Antibody Fv designs against a Tepidicaulis thioesterase superfamily protein

The binder covers a stretch of helix on the target, together with the strands and loops on either side, a surface that mixes charged and nonpolar side chains. The target is a thioesterase superfamily protein from Tepidicaulis, or possibly one domain of it. All structures and effects described here come from a structural model and remain predictions that no experiment has checked.

Target sequence: MTTAGSDARQELEDNPPAGFEPSRTRGPFSSHNGPFYHKTSDDGFWHGLRLRRRHCNSRGIVHGGMLMTFADGVLATAVFRAVKRPSVTVKINAEFLASAKEGGWLQGTAHVTQVDGDVVFVRGHIESEGRQVVAATGVFKLLGG

Starting Fv: VH: QVQLQESGAEVMKPGASVKISCKATGYTLTDYDIEWMKQRPGGGLEYIGEIDLQFDFIYYNEKFKGKATFTADTSSNTAYMQLSSLTSEDSAVYYCARSSEGPDYWGQGTTLTVSS VL: DIELTQSPATLSVTPGDSVSLSCRASQSVYTLLHWYQQKSHEPPRLLIKYASQLHSGIPSRFSGSGSGTDFTLSINSVETEDFGMYFCGQKYKQPKTFGGGTKLEIK

This is the structural model for those sequences.
């Protein structure tokens, strides 16, 4: 079995919405929780994930930790796209506003709101099936500075 | 020193296509975004879009979808923009720029003239 | 698209004067607004990042302020090399957009 063959089958099963493409895997954590998807549009750079049983609690509701994992990726990517420097997470605030279920499509986007020296402020949200699931903010510290 | 060298001025007929090159020296092309801008006589700047070579994605301003196509050749450290189906409205100076927090190094510009 | 309106369109000054250029956004861009200078027959160059942060190599007579929708570029004691066009540009939302520019010219 090749990685390319396995990825192609997973994408068919995930059935991402139009415009989403598979994101490159960046490491073992992302590989385990993915595959992730992305879409570039006028209203944002969107991240996507098809929710599977492995992302959910025993009731088929997405685990809060998985939502935080997804949020961290969404916020951190927005930081890197804006400043093109590596960073570390200092703080993530998340408000869990609705549940998302196994089989649902999870997507999120974020925008940087302030860059103050080496400290970057970002806000974003995560939605599923037309409902807002998470409102998130983050503080990131730029490295190499 | 970081430099972006664009291809030279072009005079083209309506309906033709042109490919503008942007050769990077002093850094590795894939480490930064390349943004593309259009500037018509009278000075206004328009953002055409960008290519992110680290994450392999492209954004096109809706006004330029179907008009502009971005590519890159990492072996020659060169980015490209193709403009298709040229009209007189495409006559302008075109810039590529390396971008991190903003476009900090710009090419010298490629003047495109489209005339019958 | 986020529109940026610059004023005045033209500003005529004598070297040594101090000036301020305005950029107003059609919606909040927070602090994600940059300022650029373009001299005749040259590409633009980045002056100010994120509304107020001086870009490397730019003289300290340039400064920026503002957030949200109202932004100002200030030049303290204009020098002859400063004449040219000045643009603001936002990177908060796609598509990135530029203002129409302010021409700084000798009186």
């Amino acid at each position: 079995m090749t990685t390319a063959g396995s990825d192609a089958r997973q994408e068919l099963e995930d059935n991402p919405p139009a415009g989403f493409e598979p994101s490159r895997t960046r490491g073992p954590f992302s590989s385990h929780n993915g595959p992730f998807y992305h879409k570039t549009s006028d209203d944002g750079f969107w991240h996507g994930l098809r929710l599977r049983r492995r992302h959910c609690n025993s009731r088929g509701i997405v685990h809060g930790g998985m939502l935080m994992t997804f949020a961290d990726g969404v916020l951190a990517t927005a930081v890197f796209r804006a400043v093109k420097r590596p960073s570390v997470t200092v703080k993530i605030n998340a408000e869990f506003l609705a549940s998302a279920k196994e089989g649902g499509w999870l997507q999120g986007t974020a925008h940087v709101t302030q860059v103050d020296g080496d400290v970057v402020f970002v806000r974003g949200h995560i939605e599923s099936e037309g409902r807002q699931v998470v409102a998130a903010t983050g503080v990131f510290k730029l490295l190499g500075g | 020193q970081v430099q972006l060298q664009e291809s030279g001025a072009e005079v083209m007929k309506p309906g033709a296509s042109v490919k503008i090159s942007c050769k990077a020296t002093g850094y590795t092309l894939t480490d930064y975004d390349i943004e593309w801008m259009k500037q018509r006589p009278g000075g206004g700047l328009e953002y055409i879009g960008e290519i992110d070579l680290q994450f392999d994605f492209i954004y096109y301003n809706e006004k330029f979808k179907g008009k502009a196509t971005f590519t890159a050749d990492t072996s020659s450290n060169t980015a490209y923009m193709q403009l298709s189906s040229l009209t007189s409205e495409d006559s302008a100076v075109y810039y590529c720029a390396r971008s991190s927090e903003g476009p900090d190094y710009w090419g010298q510009g490629t003047t495109l003239t489209v005339s019958s | 698209d986020i529109e940026l309106t610059q004023s005045p369109a033209t500003l005529s000054v004598t070297p040594g004067d101090s000036v301020s250029l305005s950029c107003r956004a059609s919606q909040s861009v927070y602090t994600l607004l940059h300022w650029y200078q373009q001299k005749s027959h040259e590409p633009p160059r980045l002056l100010i990042k994120y509304a107020s942060q001086l870009h490397s190599g730019i003289p300290s007579r340039f400064s920026g302020s503002g957030s949200g929708t109202d932004f100002t570029l200030s030049i303290n004691s204009v020098e002859t090399e400063d004449f040219g066009m000045y643009f603001c540009g936002q990177k908060y939302k796609q598509p990135k957009t530029f203002g129409g520019g302010t021409k700084l010219e000798i009186k």

Numbering runs sequentially along each chain. Binder residues are marked heavy or light, and unmarked residues belong to the target. Each variant is compared with the parent sequence, the best design up to that point.

With light Y30->H and light Y50->L, computed binding goes down sharply. In the parent, light Y30 in CDR-L1 rests on T113 and hydrogen-bonds to R123, while light Y50 in CDR-L2 lies against V115 and hydrogen-bonds to the A82 backbone. The variant has no reliable pose, so losing the tyrosines' reach and hydroxyls is only a plausible cause.

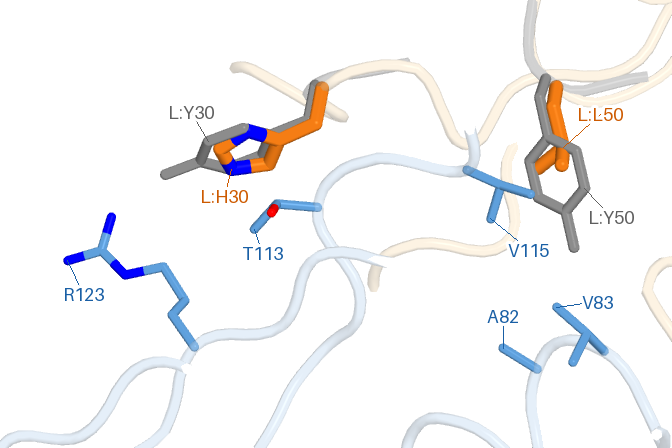
Light Y30->H and Y50->L are overlaid on the parent pose near A82, T113, V115 and R123, with old side chains gray, new ones orange and target residues blue. These views use one predicted model apiece and draw its polar contacts as dashes; the text goes by what most predictions agree on, which may be fewer bonds.

Heavy L53->A with heavy S100->Y also sends computed binding far down. Heavy L53 in CDR-H2 makes no stable target contact, while heavy S100 in CDR-H3 sits against K84. The model cannot place the variant with confidence. Tyrosine may crowd the site, or alanine may weaken the support of CDR-H2.

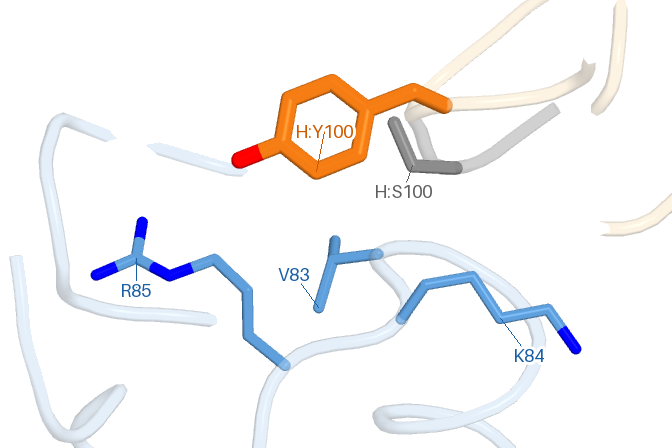
Heavy S100->Y is shown beside V83, K84 and R85.

Heavy I58->L and heavy S100->D bring computed binding down steeply. Heavy I58 has no lasting contact with the target. An aspartate near K84 might seem attractive, but no dependable pose emerges. It could be too large or too costly to bury, though the leucine may contribute.

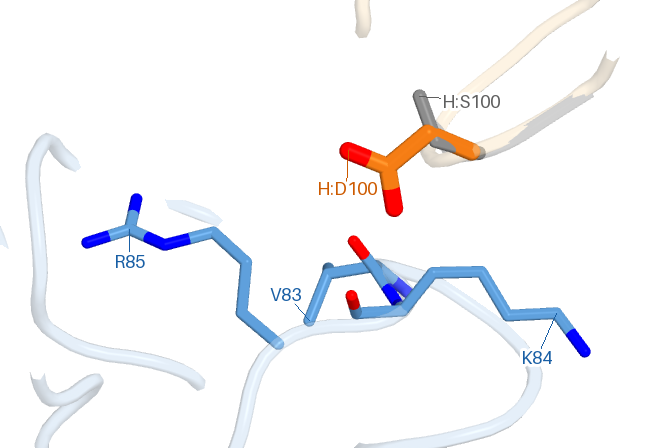
Heavy S100->D is overlaid on the parent pose by V83, K84 and R85.

When heavy S100->Q joins heavy E101->W, computed binding goes down a long way. The original CDR-H3 residues lie against K84 and V83, respectively. Both replacements are bulkier and may keep the loop from approaching, although the variant's placement is too uncertain to show this.

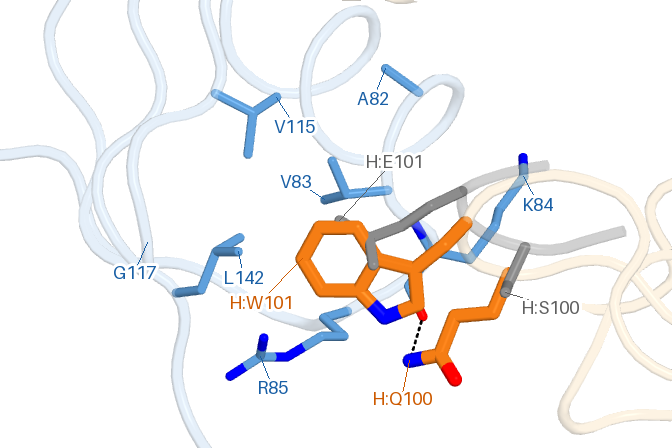
Heavy S100->Q and E101->W appear with nearby residues including A82, V83, K84 and V115.

With heavy S100->A and light T31->H, computed binding goes up. Heavy A100 keeps the K84 contact without a hydroxyl to satisfy. Light T31 in CDR-L1 only grazes T113, Q114 and V115, whereas light H31 rests on Q114 and makes a backbone-to-backbone hydrogen bond with T113, suggesting a closer fit to that strand. Elsewhere, heavy D33 stops packing against K84, and light D1 no longer sits near the like-charged D42. Either edit could account for the gain, and both enter the parent sequence.

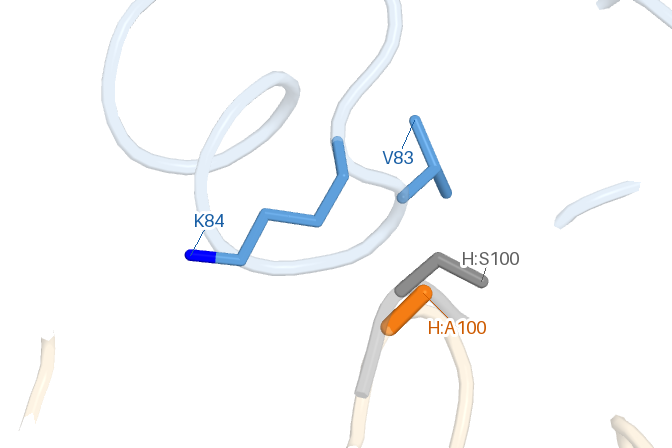
Heavy S100->A is shown next to V83 and K84.

For heavy E101->Q with light L32->A, computed binding goes up. Heavy Q101 keeps the V83 contact, reaches V115 and gains a backbone-to-backbone hydrogen bond with A82. Light A32 in CDR-L1 only brushes V112 and T113, which the leucine packs against, but light Y50 now meets V112 and Q114. Light Q94 loses its contact with D42. The smaller alanine may let neighbouring residues settle closer, though the two effects cannot be separated. Both edits are carried forward.

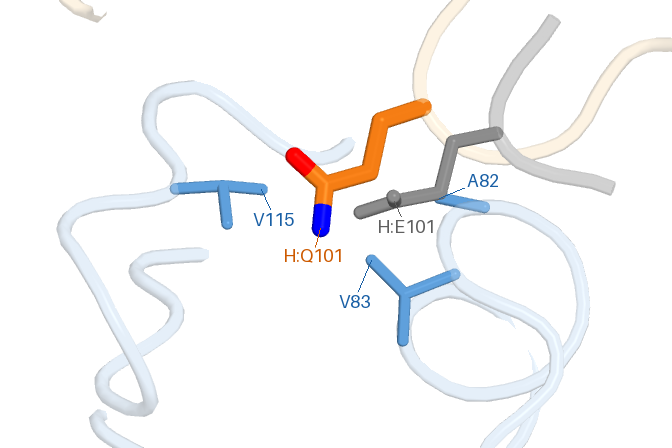
Heavy E101->Q is drawn with A82, V83 and V115.

Heavy S99->F plus light Y50->H takes computed binding well down. Heavy S99 in CDR-H3 is in only light contact with K84, while light Y50 spans V112, Q114 and V115. No trustworthy pose results. Phenylalanine may distort the heavy loop, and histidine may cover the valines less well.

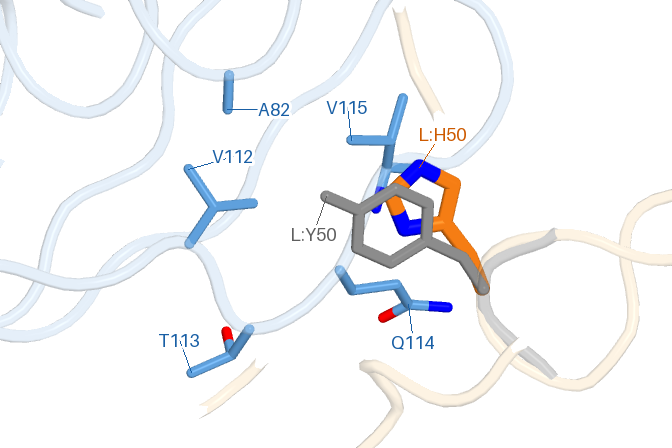
Light Y50->H is overlaid on the parent pose beside A82 and V112 through V115.

Computed binding goes down heavily with heavy F55->D and heavy A100->F. In the current parent, heavy F55 in CDR-H2 nestles among H38, F45, T77, F80 and R81, and heavy A100 just skims A82, V83 and K84. The variant's position is unresolved. Aspartate probably suits the aromatic patch poorly, and phenylalanine again puts bulk at heavy 100.

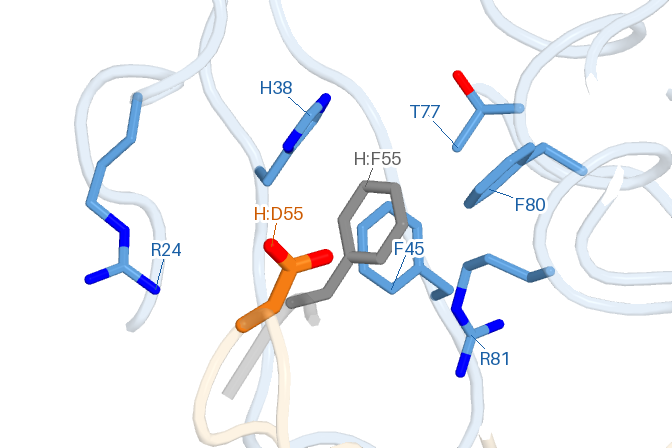
Heavy F55->D is overlaid on the parent pose among H38, F45, T77, F80 and R81.

Light Y30->L with light Y50->W drives computed binding far down, and the model finds no convincing pose. Leucine cannot reproduce the hydrogen bond from light Y30 to R123. Tryptophan is aromatic, but its shape may not fit where light Y50 lies across V112, Q114 and V115.

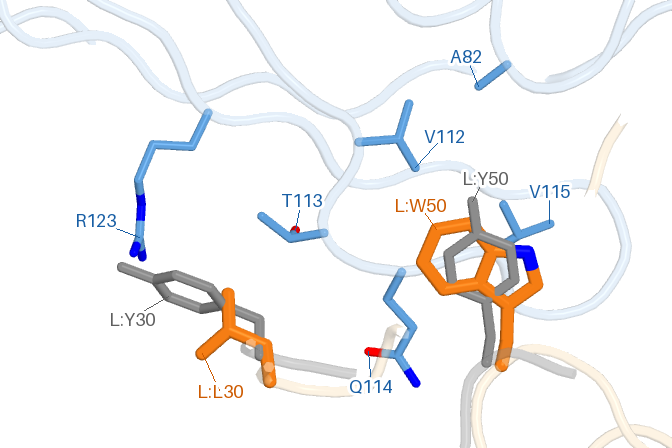
Light Y30->L and Y50->W are shown with nearby residues including V112, T113, V115 and R123.

After heavy F55->L and light Q94->R, computed binding goes down. Heavy L55 keeps the R81 contact but loses H38, F45, T77 and F80, so hydrophobicity alone seems a poor substitute for a ring. In CDR-L3, light Q94 grazes D43, whereas light R94 brings a positive charge close to R81. Lost packing and repulsion may both contribute.

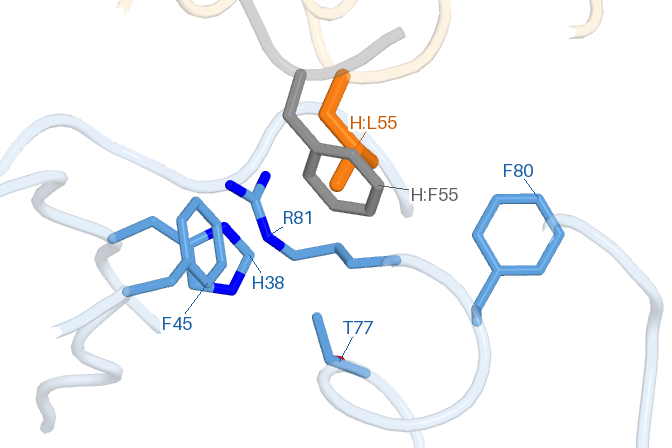
Heavy F55->L is shown among H38, F45, T77, F80 and R81.

With heavy F55->Y and heavy Q101->E, computed binding goes up. Heavy Y55 holds F45, T77, F80 and R81, giving up H38. The restored heavy E101 loses V115 but keeps V83 and the backbone bond to A82, which therefore does not require glutamine. These contacts do not explain the gain. Both edits pass into the parent sequence.

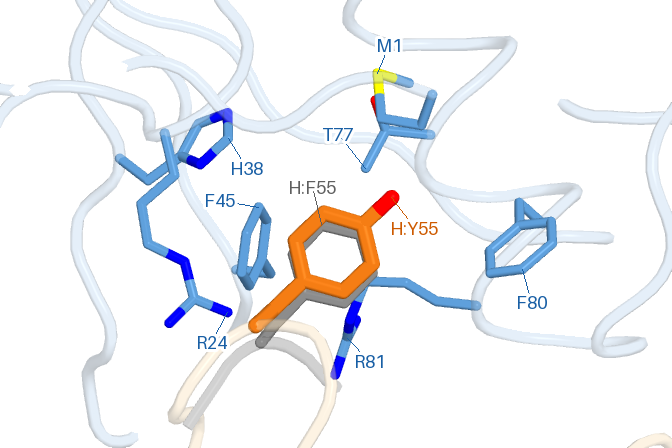
Heavy F55->Y appears with nearby residues including F45, T77, F80 and R81.

Heavy Y32->N and heavy D56->G push computed binding down sharply. In CDR-H1, heavy Y32 packs against K84, which the asparagine hardly reaches. In CDR-H2, glycine removes the salt bridge from heavy D56 to R24. Heavy Y55 also loses F45, T77 and R81, perhaps because the loop shifts. New contacts from heavy F57 to H38, light Q53 to the V115 backbone and light K93 to H111 evidently do not compensate.

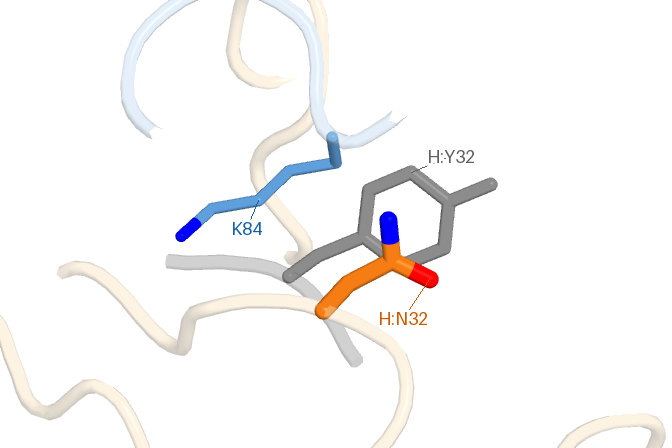
Heavy Y32->N is shown beside K84.

For heavy D52->E with light Y30->D, computed binding goes down by a wide margin. Heavy D52 in CDR-H2 forms salt bridges with both R81 and K84, but the longer glutamate keeps only R81. Light D30 still touches T113 and forms a salt bridge with R123, yet loses the ring's packing against that arginine. Heavy F57 leaves F45, while light Q53 gains D116. Precise fit appears to matter beyond matching charges.

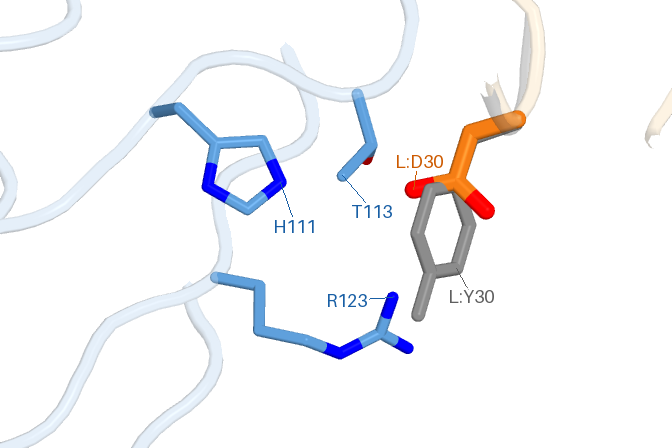
Light Y30->D is drawn with H111, T113 and R123.

Heavy F57->D together with heavy E101->L sends computed binding steeply down. Heavy F57 in CDR-H2 covers T40, G44, F45 and R81, and aspartate trades that packing for a hydrogen bond to T40 and a salt bridge with R81. Heavy L101 keeps the A82 bond and V83 contact and adds V115. Heavy Y32 loses K84, while light Q53 gains a bond to the V115 backbone and light K93 meets H111. The missing ring is a likely cause, though it is not tested alone.

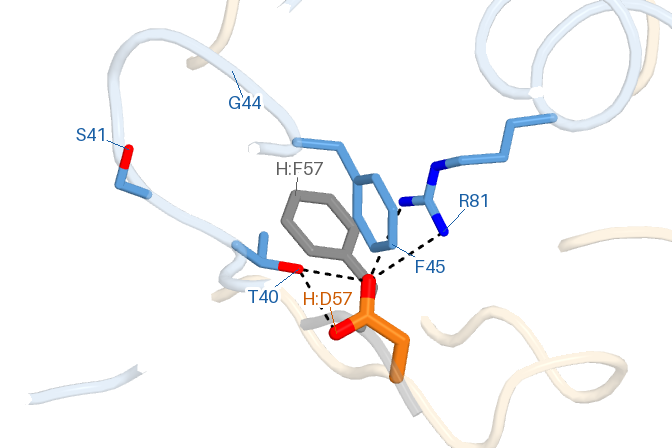
Heavy F57->D is shown with T40, S41, G44, F45 and R81.

With heavy D56->T and light Y50->E, computed binding goes far down. Threonine cannot form the salt bridge with R24, and glutamate puts a charge where tyrosine covers V112, Q114 and V115. Both explanations are tentative, since the variant has no reliable placement.

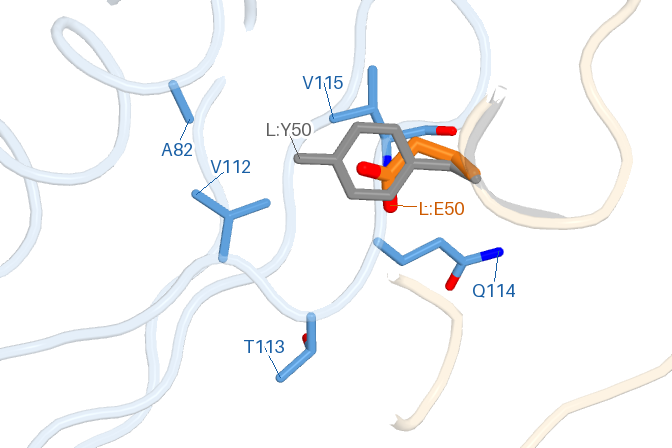
Light Y50->E is overlaid on the parent pose near A82 and V112 through V115.

The best design overall is the variant made by heavy F55->Y and heavy Q101->E. Its computed binding is far above that of the starting Fv, and its interface is confidently modelled. The net edits are heavy F55->Y, heavy S100->A, light T31->H and light L32->A.

Final Fv: VH: QVQLQESGAEVMKPGASVKISCKATGYTLTDYDIEWMKQRPGGGLEYIGEIDLQYDFIYYNEKFKGKATFTADTSSNTAYMQLSSLTSEDSAVYYCARSAEGPDYWGQGTTLTVSS VL: DIELTQSPATLSVTPGDSVSLSCRASQSVYHALHWYQQKSHEPPRLLIKYASQLHSGIPSRFSGSGSGTDFTLSINSVETEDFGMYFCGQKYKQPKTFGGGTKLEIK

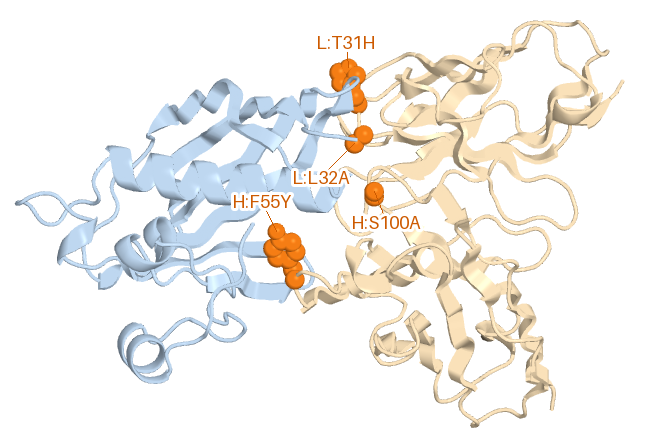
The whole final complex is shown with the target pale blue, the binder pale orange and the side chains that differ from the start as orange spheres.

Because every variant carries two edits, preferences at single positions are inferences. On the heavy chain, the predictions favor aromatic rings at heavy 55 and 57 over the patch around F45 and R81, with acids placed to meet the basic residues: heavy D33 at K84, heavy D52 between R81 and K84, and heavy D56 at R24. Heavy Y32 adds packing on K84. They favor a small, uncharged side chain at heavy 100, and glutamate or glutamine at heavy 101, where the backbone bonds to A82.

On the light chain, the predictions favor light Y30 against T113 and R123 and light Y50 across V112, Q114 and V115, accompanied by light H31 and a small light A32. Light K91 and Q53 bond to the backbone of A82 and G117, respectively, and light Y92 rests on H111, though none of these three is varied. The modelled results argue against bulk at heavy 99 to 101, an added positive charge near R81, replacing either light Y30 or light Y50, and giving up aromatic packing for a salt bridge.